Researcher: A phenylalanine sits midway along a strand of our target, a prophage protein from Lactobacillaceae, and a nanobody is modelled against that strand and its surroundings.

The target sequence is MYVKKKVEVNQLNFLVSEKVTSFTQTVDDTNYNVQTDGLGHKIIPAGTVYPTNDAKAIGVTYNEVDVTEGKQPVAVIQEGWLLGQHLPVAPSADAIKAMTTIHFKDIADLSTGTSGGQTGG

The starting nanobody is EVQLVESGGGLVQAGGFLRLSCELRGSTLSNVYIAWFRQAPGKEREFVAGMDENEFYTEFVKGRFTISRDNAKSTVYLQMSSLKPEDTAIYFCARDKDNKFSFNPGDFDYWGRGTQVTVSS

Predicted structure:
């Protein structure tokens, strides 16, 4: 049976400017930042550094996505102005360096840099 | 009555350029999300690019296609460059009546008739 999924509009608190440029990518339940919600759904939150929070980073997810049933498309922001402290997992120093067209308005507050993130958080 | 009118398709050699236009009649572009889809023979419609205040692209057109709009003309453009034979398709513009971001053709209510793009080798 074919089931279509809609990407719902979310209020995004990490966008400094509403003008961002995003590219589609594929995610699934092997993503490092998968969260299980109260209904058992596997969710990748909006604002996830993609594909990993390190020097391989290419962008930040625009929308949350339910990957319970497997691979799903997601918009990945590659250009824009963001607040790194509002992301579910703070971007690492290596990720910030790799994402050259993403500008963090709060960059001074991110100078301590972190790699990895909170589990379950 | 809301209408979407595509134009600008045609036959072009590989490496060439085309600019597609999608005129929105019966409404303004204010707070409107317009998406371009394409459909090659024997294939499903697939997302190419979309726009509201943000720009969204499928990864396989990165660096080759640019979406833009002219609100005064109620027109959205798809500038296509470095065209390849695999870009050959009917290109459609579409709108969701609630202006929700989506990659899925089934989420769109208004469709243009399509414009043929043929890229010869």

Numbering runs sequentially along each chain, not by an antibody scheme. How do the two meet?

Modeller: That phenylalanine is the target's Phe23. The nanobody's CDR2 runs alongside it, pairing backbone to backbone with Val20, Ser22 and Thr24, while CDR3 covers the target's Asn63 and a second strand, Pro73 to Ala75. All the structures and outcomes we discuss come from a structural model, so they are plausible predictions that no measurement has checked.

Researcher: What does Glu59→Tyr do in the nanobody's CDR2?

Modeller: Glu59 hydrogen-bonds to the target's Gln25 and, through the backbone, to Thr24. Predicted affinity is much lower for the mutant, and the model finds no reliable way to dock it. A bulky ring probably cannot reproduce glutamate's polar fit at this end of the strand. The starting design remains the current lead.

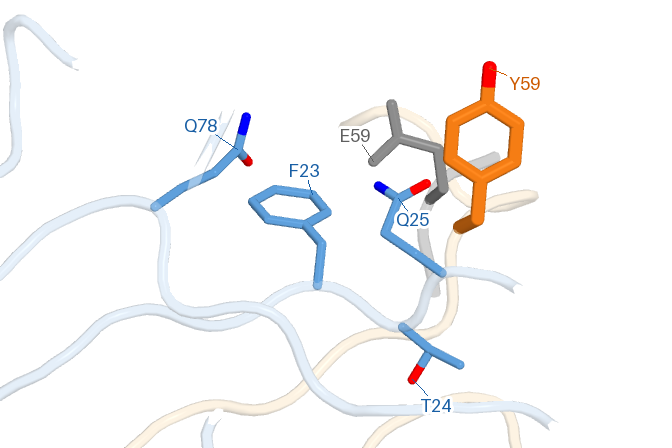
Glu59→Tyr near the target's Phe23, Thr24, Gln25 and Gln78, with the old side chain gray, the new one orange and target residues blue. Each close-up shows one of several predicted models, with close polar atoms joined by dashes; the text counts only contacts that most of the models share.

Researcher: And Tyr57→Asn, in the same loop?

Modeller: Tyr57 lies against the target's Thr21 and Phe23, and its backbone pairs with Ser22 and Thr24. The edit leaves predicted affinity far lower, with no dependable pose. Asparagine has the same backbone groups, so the likely loss is the ring's broad surface. Tyrosine stays.

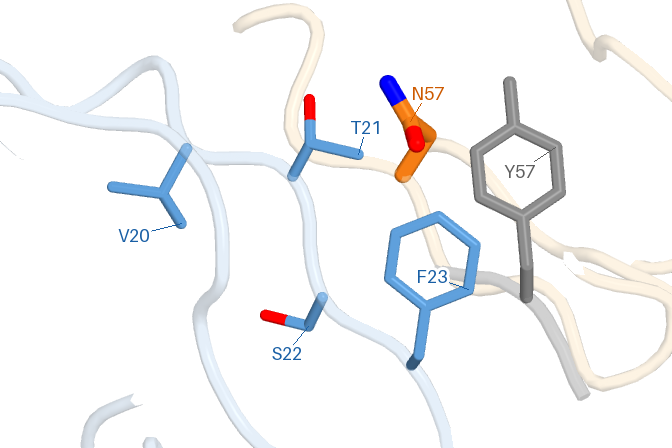
Tyr57→Asn, overlaid on the earlier pose, with target residues Val20 to Phe23.

Researcher: How about Phe103→Leu in CDR3?

Modeller: Phe103 touches the target's Thr24, Pro73, Val74 and Ala75. Predicted affinity is higher, and this mutant becomes the current lead. Leucine gives up Ala75 but keeps the rest. It may be that a smaller, still hydrophobic side chain settles more easily between the target's strands.

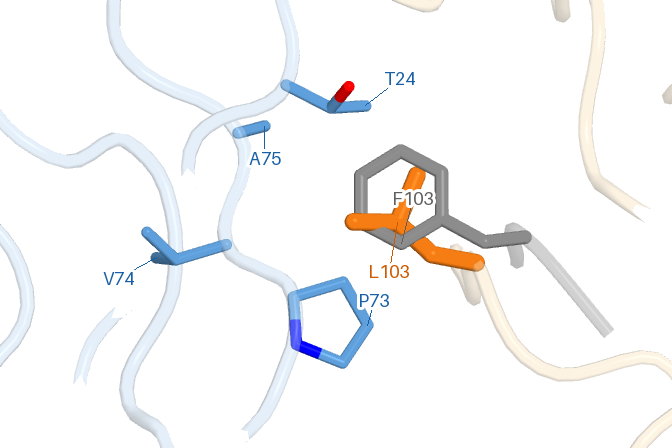
Phe103→Leu with the target's Thr24, Pro73, Val74 and Ala75.

Researcher: What comes of Asp96→Trp?

Modeller: Asp96, at the base of CDR3, has no lasting contact with the target. The mutant has much lower predicted affinity and is dropped. Tryptophan makes no lasting contact either, so the interface doesn't explain this. Perhaps the large ring disturbs the loop's shape.

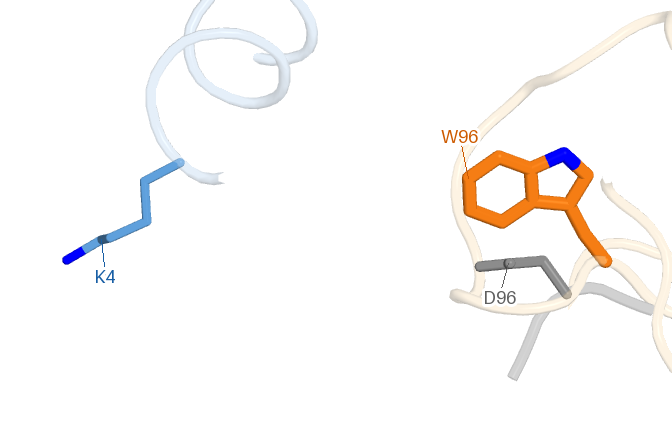
Asp96→Trp with the target's Lys4.

Researcher: What about Phe56→Leu in CDR2?

Modeller: Phe56 rests against the target's Ser22, Tyr62 and Ala75. With leucine, predicted affinity is far lower, and the placement of the nanobody becomes uncertain. Leucine is hydrophobic too, but probably lacks the reach and flat face needed beside Tyr62. The current lead keeps phenylalanine.

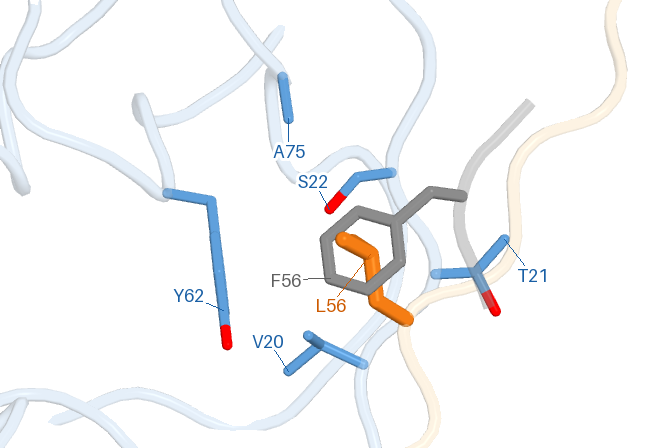
Phe56→Leu, overlaid on the earlier pose, with the target's Val20, Thr21, Ser22, Tyr62 and Ala75.

Researcher: And Tyr57→Ser?

Modeller: This removes the ring that covers the target's Thr21 and Phe23. Predicted affinity is much lower, so the edit is discarded. No trustworthy pose emerges, plausibly because serine is too short to cover either residue.

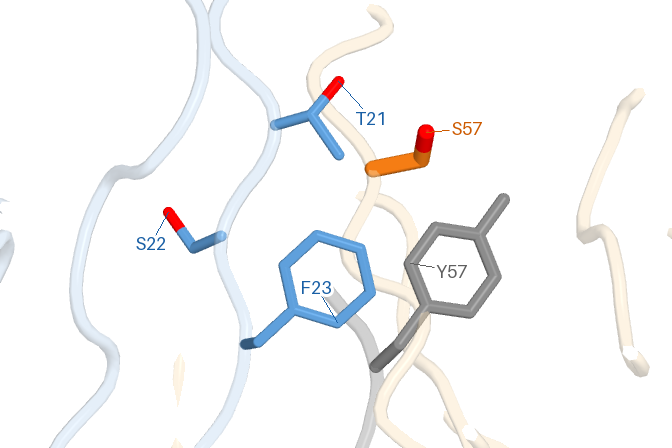
Tyr57→Ser, overlaid on the earlier pose, with the target's Thr21, Ser22 and Phe23.

Researcher: What happens with Tyr57→Lys?

Modeller: A long, charged chain replaces that same ring over Thr21 and Phe23. The result is far lower predicted affinity, and the current lead stands. The model cannot settle on a complex, which suggests that a flexible chain is a poor substitute for a rigid, flat surface.

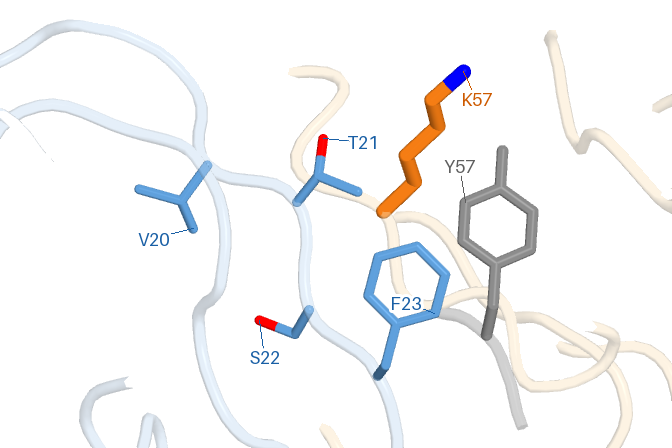
Tyr57→Lys, overlaid on the earlier pose, with target residues Val20 to Phe23.

Researcher: How does Asp107→Phe fare in CDR3?

Modeller: Asp107 makes no consistent contact with the target. Predicted affinity is much lower for this mutant, and aspartate stays. The phenylalanine finds no steady partner, so the contacts offer no explanation. An indirect effect on CDR3 is possible.

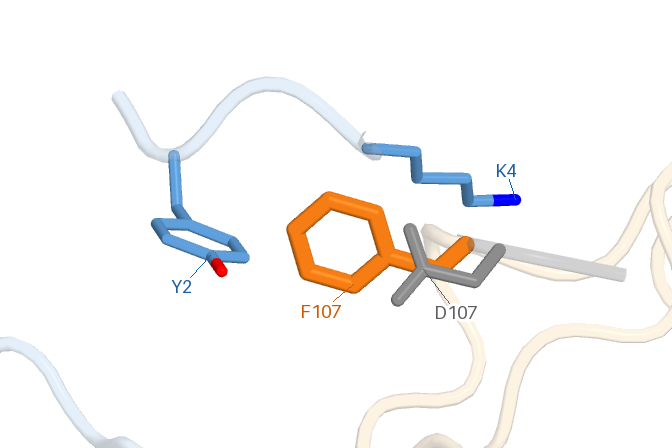
Asp107→Phe with the target's Tyr2 and Lys4.

Researcher: What of Tyr57→Arg?

Modeller: The tyrosine spanning the target's Thr21 and Phe23 gives way to a side chain with a flat, charged tip. Predicted affinity comes out far lower, with no credible docking. Arginine can stack on aromatic rings, but here it apparently cannot replace an uncharged ring held close to the backbone. It is not kept.

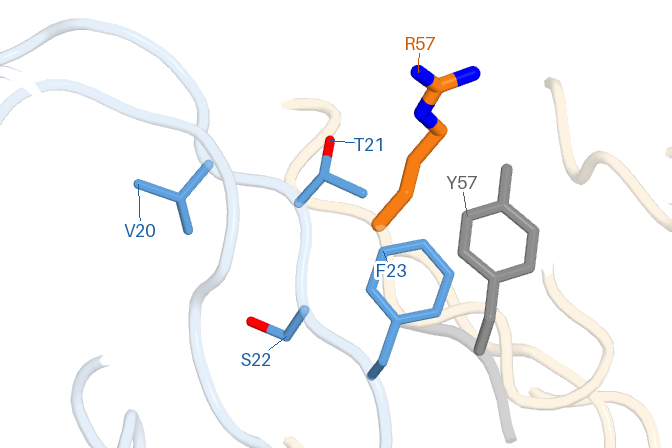
Tyr57→Arg, overlaid on the earlier pose, with target residues Val20 to Phe23.

Researcher: And Asn54→Gly in CDR2?

Modeller: Asn54 leans on the target's Val20 and hydrogen-bonds to its backbone. The mutant's predicted affinity is higher, making it the current lead, with Leu103 carried along. Gly54 trades those contacts for a backbone-to-backbone hydrogen bond with the target's Glu18, while the nanobody's Phe56 loses touch with Ala75. Glycine allows backbone angles that other residues resist, which may let the loop extend its pairing with the target.

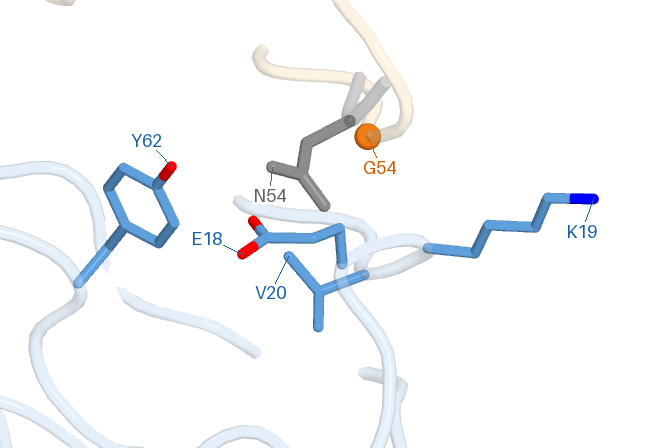
Asn54→Gly with the target's Glu18, Lys19, Val20 and Tyr62.

Researcher: What does Tyr57→Ile give?

Modeller: It puts a branched hydrocarbon where the ring meets the target's Thr21 and Phe23. Predicted affinity is much lower than the current lead's, and the edit is set aside. The pose is unreliable. Isoleucine is hydrophobic and suits strands, so the inference is that this position needs the ring's shape as well.

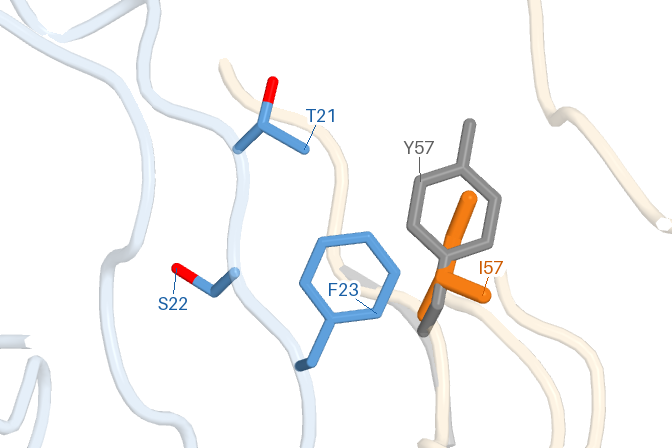
Tyr57→Ile, overlaid on the earlier pose, with the target's Thr21, Ser22 and Phe23.

Researcher: How about Leu103→Trp in CDR3?

Modeller: Leu103 nestles against the target's Thr24, Pro73 and Val74. Tryptophan brings far lower predicted affinity and no convincing pose. Since leucine already does better than phenylalanine, a still larger ring probably overfills the space. Leucine stays.

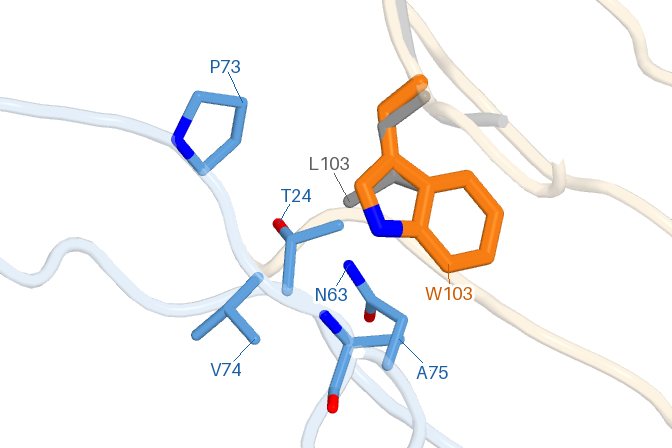
Leu103→Trp, overlaid on the earlier pose, with the target's Thr24, Asn63, Pro73, Val74 and Ala75.

Researcher: And Phe56→Tyr?

Modeller: In the current lead, Phe56 contacts the target's Ser22 and Tyr62. The edit adds only a hydroxyl, yet predicted affinity is much lower, and the model cannot place the mutant with any certainty. The hydroxyl may lack room or a partner. Taken with the leucine result, this suggests a close fit to phenylalanine, which is retained.

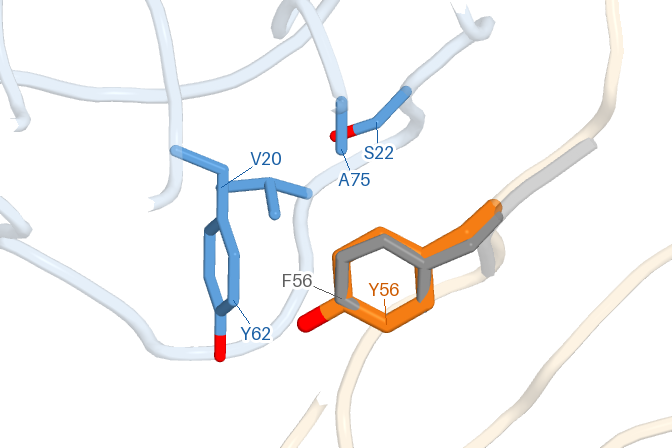
Phe56→Tyr, overlaid on the earlier pose, with the target's Val20, Ser22, Tyr62 and Ala75.

Researcher: What does Glu55→Val do next door?

Modeller: Glu55 pairs through its backbone with the target's Val20 and Ser22. Predicted affinity is about the same, so the current lead is unchanged. Valine preserves the pairing and touches the target's Thr21, while the nanobody's Tyr57 loses that contact. The backbone seems to do the main work here.

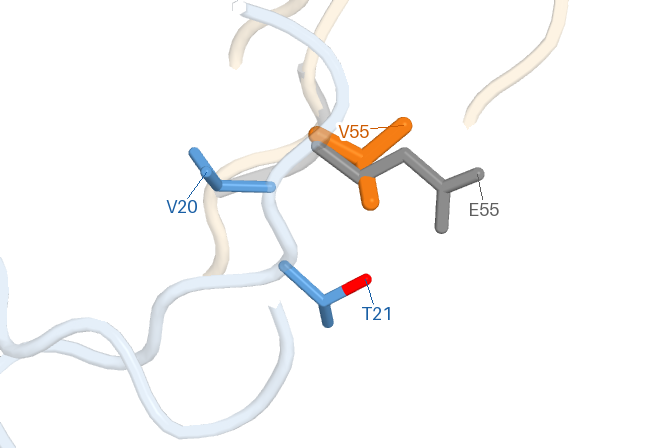
Glu55→Val with the target's Val20 and Thr21.

Researcher: And Glu55→Thr?

Modeller: Starting from the same glutamate, paired with Val20 and Ser22, predicted affinity is essentially unchanged, and the edit is not adopted. Threonine keeps the pairing and adds a hydrogen bond to the target's Thr21. That bond may merely replace ones made with water.

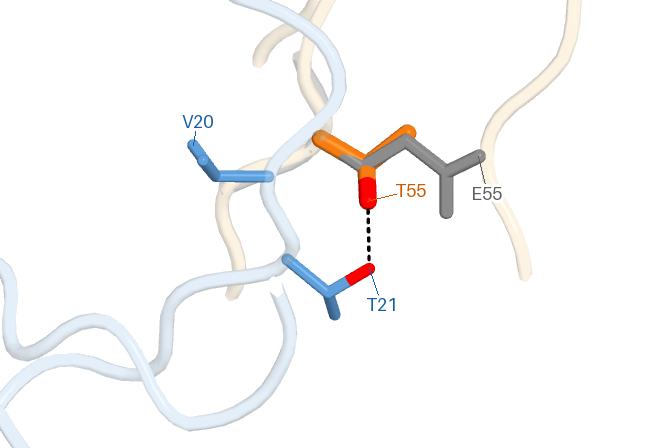
Glu55→Thr with the target's Val20 and Thr21.

Researcher: What about Phe101→Pro in CDR3?

Modeller: Phe101 sits against the target's Tyr62, Asn63 and Ala75. Predicted affinity is far lower, and no firm pose remains. Proline both removes the aromatic surface and constrains the backbone, and either could be responsible. Phenylalanine stays.

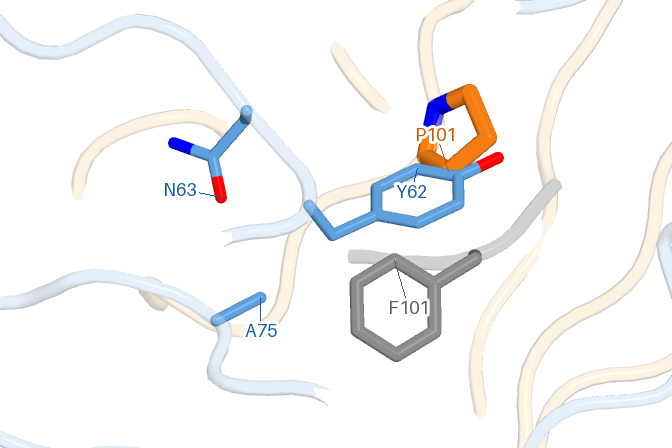
Phe101→Pro with the target's Tyr62, Asn63 and Ala75.

Researcher: How does Lys100→Leu fare beside it?

Modeller: Lys100 only grazes the target's Glu8. The mutant shows no real change in predicted affinity, so the current lead keeps lysine. Leucine just brushes the target's Lys6 instead. The position is probably too peripheral for either side chain to add much.

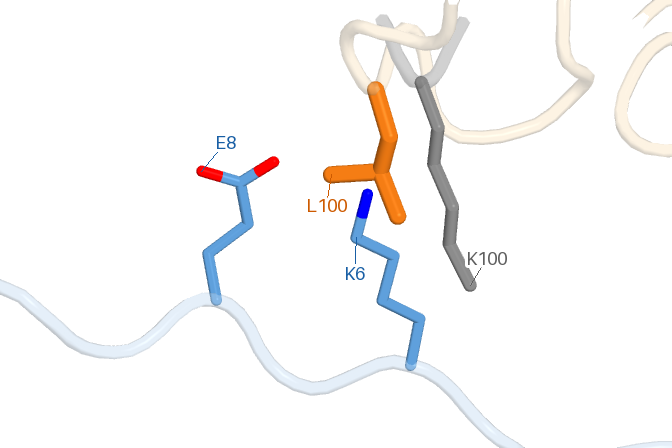
Lys100→Leu with the target's Lys6 and Glu8.

Researcher: And Leu103→Ser?

Modeller: This takes away the leucine touching the target's Thr24, Pro73 and Val74. Predicted affinity is much lower, and the edit is rejected. The model gives no secure pose, probably because small, polar serine leaves that largely nonpolar patch uncovered.

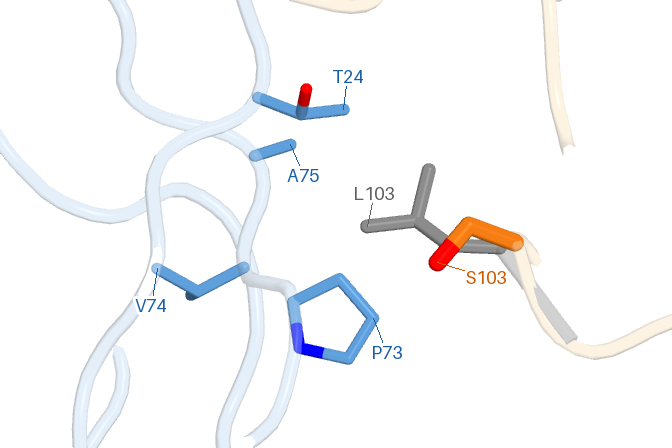
Leu103→Ser, overlaid on the earlier pose, with the target's Thr24, Pro73, Val74 and Ala75.

Researcher: Which design is best overall?

Modeller: The current lead, carrying Phe103→Leu and Asn54→Gly. Its predicted affinity is much higher than the starting design's, and the model is confident of its interface.

Its sequence is EVQLVESGGGLVQAGGFLRLSCELRGSTLSNVYIAWFRQAPGKEREFVAGMDEGEFYTEFVKGRFTISRDNAKSTVYLQMSSLKPEDTAIYFCARDKDNKFSLNPGDFDYWGRGTQVTVSS

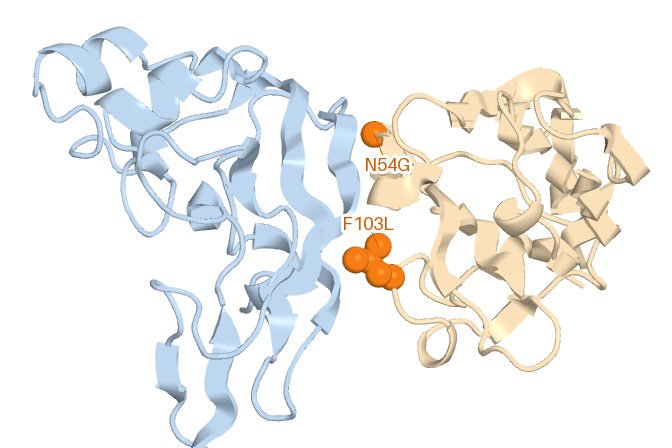
The whole final complex, with the target pale blue, the nanobody pale orange and the side chains that differ from the start as orange spheres.

Researcher: So what does this target want from a binder?

Modeller: The predictions favor a CDR2 that pairs its backbone with the target from Glu18 to Thr24. On the nanobody, that means glycine at 54, whereas glutamate, valine and threonine serve about equally at 55. They favor phenylalanine at 56 against the target's Ser22 and Tyr62, tyrosine at 57 across Thr21 and Phe23, and glutamate at 59 by Gln25. The framework's Phe47 and Lys62 and CDR2's Glu53 and Thr58 also touch the target, though no edit tests them.

In CDR3, they favor phenylalanine at 101 over the target's Tyr62, Asn63 and Ala75, and a medium-sized hydrophobic residue, leucine, at 103 against Thr24, Pro73 and Val74. They argue against nonaromatic side chains at 56 or 57, an added hydroxyl at 56, tyrosine at 59, proline at 101, and anything as large as tryptophan or as small and polar as serine at 103. They also disfavor bulky aromatics in place of Asp96 or Asp107, even though neither holds a steady contact with the target.